Our target is a bacterial YCII-related domain-containing protein, or possibly one domain of it. The site is a largely helical surface, with aromatic and aliphatic side chains bordered by charged ones, and the binder is a nanobody. All the complexes here are computer models, so every binding outcome is a prediction rather than a measurement.

The target sequence: METTHVLYLATPPRPSFYMDATPEEYAVIEQHFAFLDGLRQQGKLVLAGPALDGAFGVAILKITDLDEARTIVATDPAVVTGLFTPSLHPLSLGPVTP

The starting nanobody: QVQLVESGGGLVQAGDSLRLSCAASGRRPIIYSLGWFRQAPGKERERVASINSMGGSTDYADSVKGRFTISRDNAKRTLYLQMNTLKPEDTAVYYCAALSILLQWYWGQGTQVTVSS

Predicted starting complex, target first:
Amino acid sequence: METTHVLYLATPPRPSFYMDATPEEYAVIEQHFAFLDGLRQQGKLVLAGPALDGAFGVAILKITDLDEARTIVATDPAVVTGLFTPSLHPLSLGPVTP
Amino acid sequence: QVQLVESGGGLVQAGDSLRLSCAASGRRPIIYSLGWFRQAPGKERERVASINSMGGSTDYADSVKGRFTISRDNAKRTLYLQMNTLKPEDTAVYYCAALSILLQWYWGQGTQVTVSS
């Protein structure tokens, strides 16, 4: 029912991106890492990492207001520059029952 | 596809300093962690120092804390290890290593550091 988290999927510009970034793209990625580290320090980042097949990066945000998440992700340098295409999905996470 | 080349090794006296450099060339995999490793004769390779891409946090083996400093210059694609107050126990081949965000390791060929008493 209620949103507990937001999934931030970040689609790179091409499937090979993680292996062949240009110097300009690499500089944006370093700013993107700083953006994620800032969220971690605020307690708003639960986990982040790439899909190992290169399809997208994943970040699970501890944010309950989807509009807040949209505003924050819009400031990600990778989104601002158009390097990543963001997709945001509200999640309701709870205990897994057998 | 990614090439790592170490330089700056040599023979020095105990108490001396050395600065190792590691230059990267070729493709630019997105890097999760950069580090220096060393291997003394008859011993396993051990991590000496590392720096993470997210947040830039550093980590050091206990045996080198306070004496060694890892740093990087992203514009030059170069990783450094400043080694101060060297001891004979620091004698080893020093390797530069990079771990990509897709968990692939890249290694240099190594540079010899020899510290005489």

Numbering runs sequentially along each chain, without an antibody numbering scheme. The nanobody's CDR1 lies against target Y18, M19 and Y26, its CDR2 against F33, L36 and D37, and its CDR3 against Y18, P50 and L52. Mutations are always in the nanobody, and each variant is compared with the current lead, initially the starting design.

We begin with R27M/P29H/L102R/L103Q. In CDR1, R27 forms a salt bridge with target D20, and P29 rests on target M19. In CDR3, L102 covers the target's Y18, M19, P50 and L52, and L103 also meets L52. The modelled interaction gets much weaker, with no reliable pose. Losing a charge pair while putting polar groups on a greasy patch is a plausible cause, though we cannot separate the mutations.

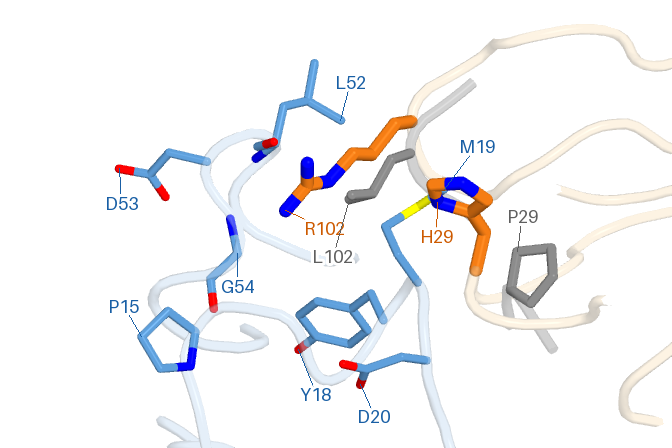
L102R and P29H, laid onto the earlier pose near target Y18, M19, D20 and L52, with old side chains gray, new ones orange and target residues blue. Here and below, any dashes link polar atoms that lie close in one sampled model; the text goes by what most predictions agree on, which may be fewer bonds.

Next is G55T, in CDR2, where the glycine only grazes target D37. This is predicted to be damaging. The threonine brushes the target's D37 and R40, while nanobody S53, M54 and N74 lose their packing on target F33, D37 and E30, respectively. In this setting, the added side chain may displace the loop.

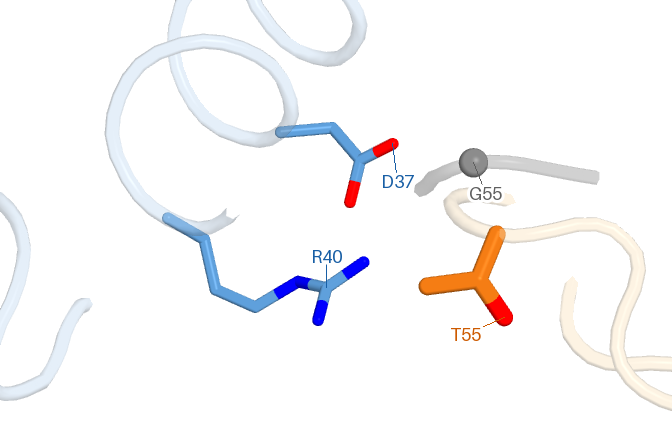
G55T beside target D37 and R40.

Now consider R28Y/G55L/L103A/Y106F. R28 lies on target P23 and Y26, G55 skims target D37, L103 meets target L52, and Y106 is at the edge of target M19. The modelled interaction weakens. Y28 keeps only target Y26, L55 remains marginal, and A103 has no lasting contact, although F106 settles on target M19. Nanobody I30, S53 and M54 also lose target F17, F33 and D37, respectively, so the scattered losses probably outweigh the gain.

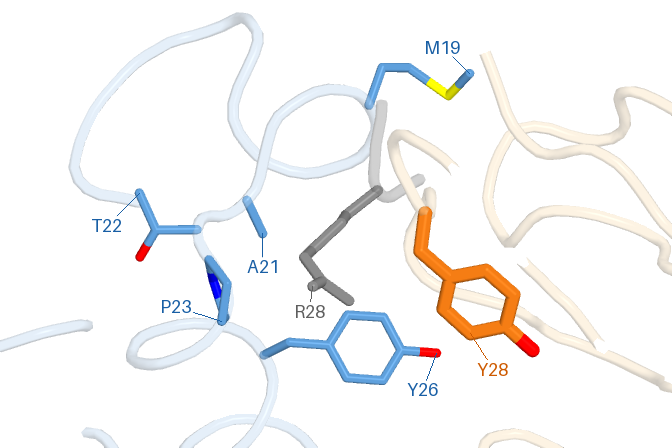
R28Y with target M19, P23 and Y26.

S53K replaces a small CDR2 residue that sits against target F33. The prediction is that it does damage. The lysine makes a salt bridge with target E30, but leaves F33, and nanobody M54 and N74 lose their packing on target D37 and E30. An exposed charge pair apparently does not repay the lost close fit.

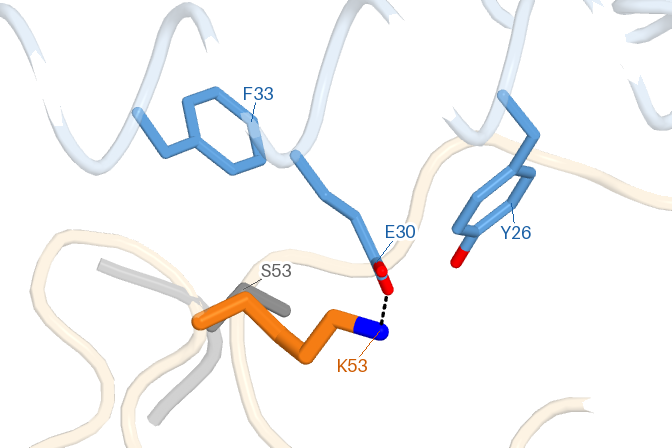
S53K among target Y26, E30 and F33.

R28E/P29F/I101Y/L103P alters both CDR1 and CDR3. R28 contacts target P23 and Y26, P29 target M19, I101 the target's Y18, F33 and P50, and L103 target L52. Here the modelled interaction is far weaker, and no convincing complex emerges. The aromatic rings may crowd the interface, or moving prolines in and out may reshape the loops.

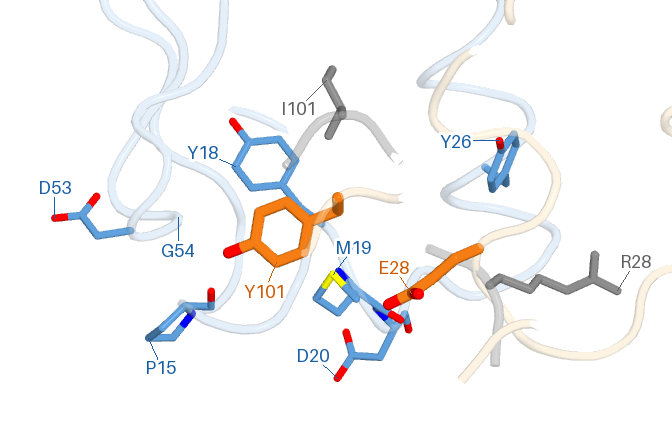
I101Y and R28E, laid onto the earlier pose near target Y18, M19, D20 and Y26.

Then comes I30V/G55N/L103M/Y106L. I30 nestles among the target's F17, Y18, Y26, I29 and F33, with a backbone-to-backbone hydrogen bond to Y18. G55 and Y106 lightly touch target D37 and M19, and L103 lies on target L52. The combination is predicted to be severely damaging, leaving the pose uncertain. Valine may underfill the hydrophobic pocket, but the other mutations could contribute.

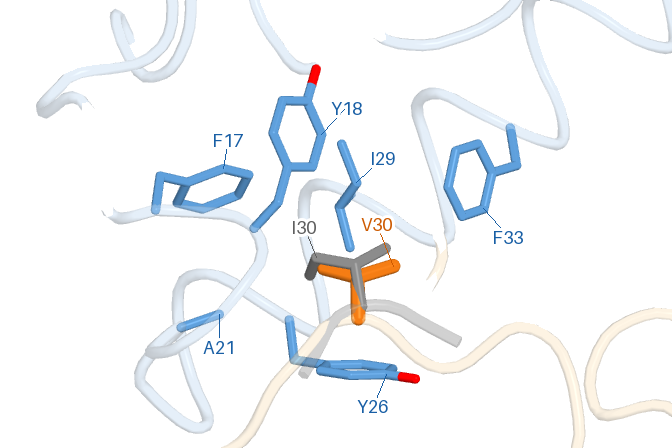
I30V within target F17, Y18, Y26, I29 and F33.

In R28P/I31P/Q104L/Y106G, we replace R28, which lies on target P23 and Y26, I31, whose backbone hydrogen-bonds to that Y26, and Q104 and Y106, both just reaching target M19. The modelled interaction weakens sharply and has no dependable geometry. Proline restricts the backbone and lacks an amide hydrogen, so a distorted CDR1 is one possible explanation.

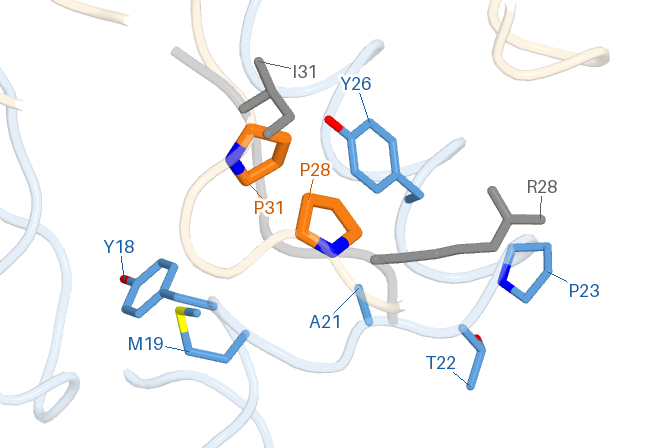
R28P and I31P, laid onto the earlier pose near target Y18, P23 and Y26.

I31R changes only the residue whose backbone bonds to target Y26. It is predicted to be highly damaging, with no trustworthy pose. The contacts do not explain this, since arginine could make the same backbone bond. Perhaps the isoleucine helps hold the loop in shape.

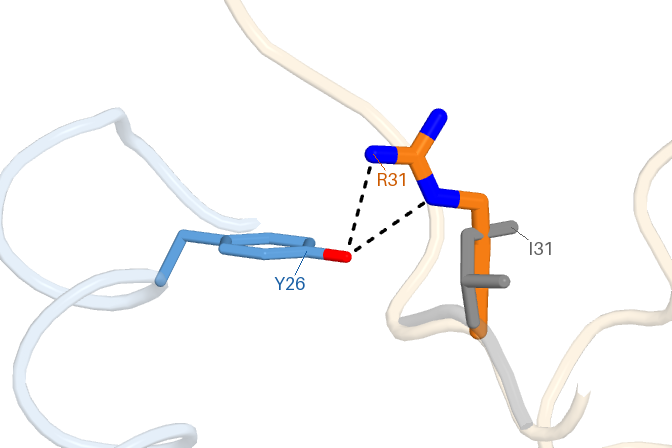
I31R next to target Y26.

With I30M we return to the side chain enclosed by target F17, Y18, Y26, I29 and F33. The modelled interaction becomes much weaker, and the nanobody finds no clear placement. Methionine is hydrophobic too, but longer, unbranched and more flexible, which suggests that the pocket selects for shape.

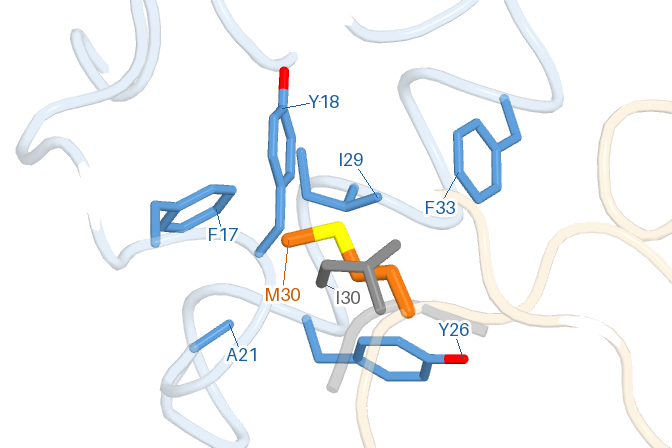
I30M surrounded by target F17, Y18, Y26, I29 and F33.

I30Q/S53D/I101V/L103F changes that pocket residue together with S53 on target F33, I101 on target Y18, F33 and P50, and L103 on target L52. Heavy damage is predicted, and the pose is unresolved. Burying a polar amide is probably costly, as may be placing aspartate near target E30 and D37, but neither effect is isolated.

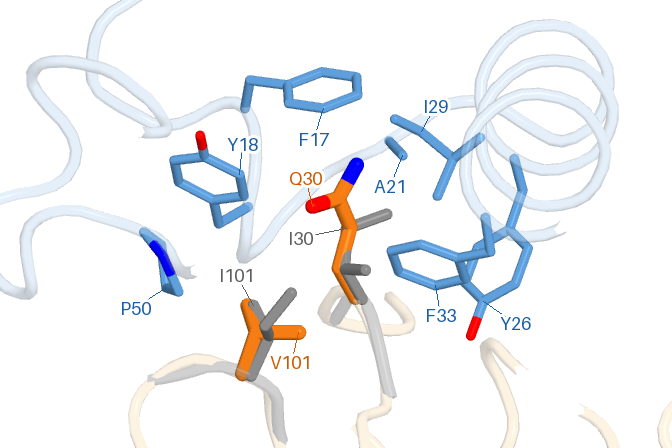
I30Q and I101V, laid onto the earlier pose near target Y18, Y26, F33 and P50.

R28I removes the arginine lying across target P23 and Y26. The modelled interaction gets stronger, and this becomes the current lead. The isoleucine itself only brushes target A21 and Y26. Around it, the backbone of nanobody P29 gains a hydrogen bond to target Y26, and nanobody I30 trades target F17 for A21. In the framework, R77 forms a salt bridge with target E30 as N74 loses its hydrogen bond there. The benefit seems to come from how the neighbors resettle.

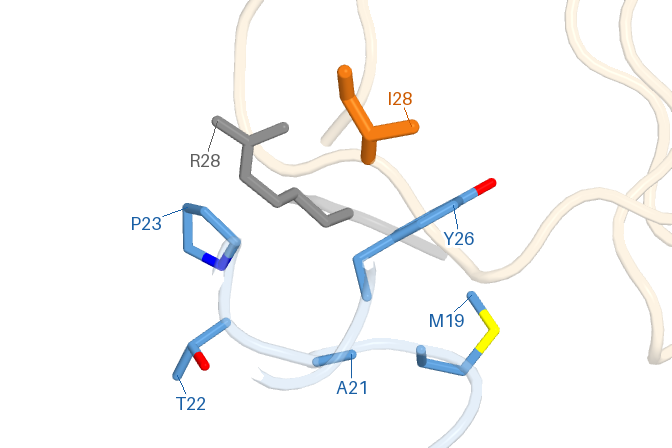
R28I near target A21, P23 and Y26.

On this background comes S53V/M54F/G55S/Q104E. S53 sits on target F33, M54 on target L36 and D37, and G55 and Q104 graze target D37 and M19. The variant is predicted to be very damaging and yields no credible pose. Bulkier, stiffer side chains may keep CDR2 from lying against the helix, though no single mutation can be blamed.

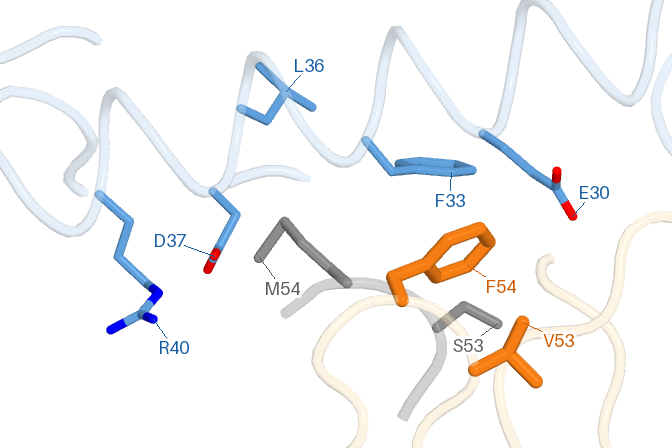
M54F and S53V facing target E30, F33, L36, D37 and R40.

I30L swaps isoleucine for its isomer, at a position now contacting target Y18, A21, Y26, I29 and F33. The modelled interaction is greatly weakened, without a settled pose. The volume is the same and only the branch point moves, so exact shape again looks important.

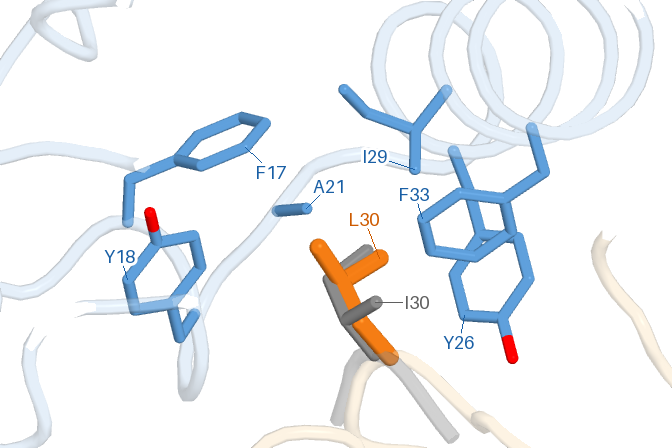
I30L among target Y18, A21, Y26, I29 and F33.

I101V trims the CDR3 residue touching target Y18, F33 and P50. It is predicted to be tolerated, with essentially no change, and the current lead stays. Valine keeps target Y18 and P50 but no longer reaches F33, suggesting that this last contact is dispensable.

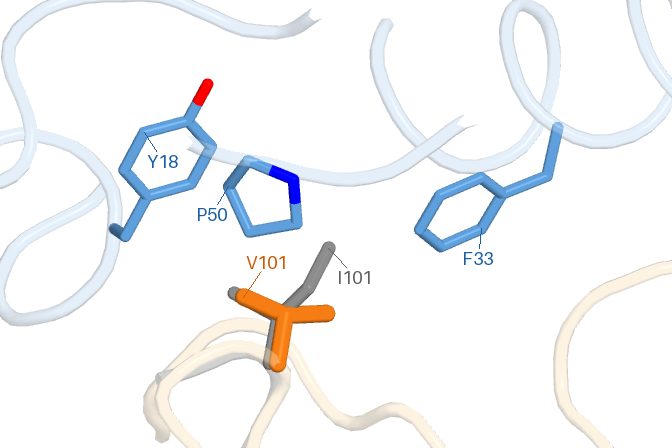
I101V with target Y18, F33 and P50.

G55T now appears on the R28I background, where the glycine still skims target D37. The modelled interaction gets weaker. Threonine lies properly against the target's D37 and R40, yet nanobody S53 loses target F33 and M54 loses target D37. Its own contacts seem to come at its neighbors' expense.

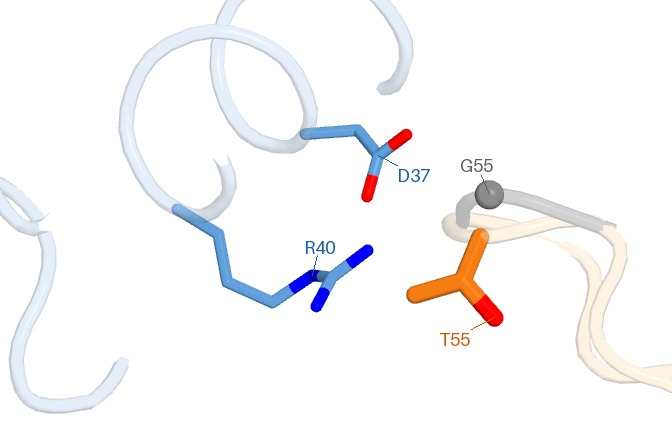
G55T alongside target D37 and R40.

Y32K/G55T/G56K/I101V combines mutations at Y32 and G56, neither in steady contact with the target, with those at G55, near target D37, and I101, on target Y18, F33 and P50. It is predicted to be strongly advantageous and becomes the current lead. T55 rests on target D37 and R40, this time without costing S53 or M54 their contacts, and V101 holds target Y18 and P50. Nanobody I30 regains target F17, and R72 replaces R77 in the salt bridge to target E30.

Neither lysine makes a lasting contact, so contacts alone do not explain the gain. They might reshape the loops or complement the site's acidic residues from a distance. Since G55T alone is predicted to hurt and I101V to be neutral, the credit belongs to the combination.

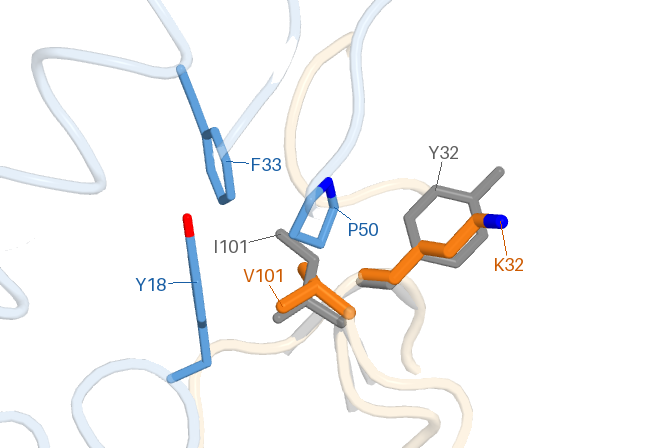
I101V and Y32K, shown with target Y18, F33 and P50.

The best design overall therefore carries R28I/Y32K/G55T/G56K/I101V. Its modelled interaction is far stronger than at the start, and its interface is confidently predicted.

Its sequence: QVQLVESGGGLVQAGDSLRLSCAASGRIPIIKSLGWFRQAPGKERERVASINSMTKSTDYADSVKGRFTISRDNAKRTLYLQMNTLKPEDTAVYYCAALSVLLQWYWGQGTQVTVSS

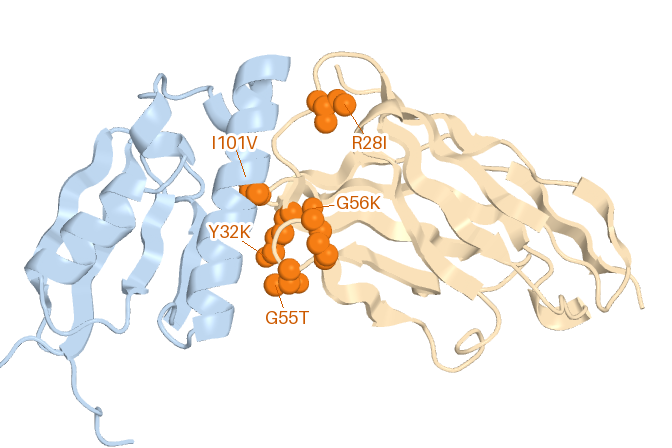
The final complex, with the target pale blue, the nanobody pale orange and the side chains that differ from the start as orange spheres.

So what does this target want? The predictions favor isoleucine at nanobody position 30, filling the pocket around target Y18, Y26, I29 and F33, with I31 beside it and isoleucine over arginine at 28. The best model keeps nanobody R27 by target D20 and P29 on target M19. Its CDR3 offers aliphatic side chains to the target's Y18, P50 and L52, with valine or isoleucine at 101 and leucines at 102 and 103. Its CDR2 places a small S53 and a flexible M54 along target F33 to D37, and a framework arginine pairs with target E30.

The predictions argue against even leucine or methionine at nanobody position 30, arginine at 31 and lysine at 53. They favor T55 only in the company of K32, K56 and V101, so judge each new contact together with what its neighbors lose.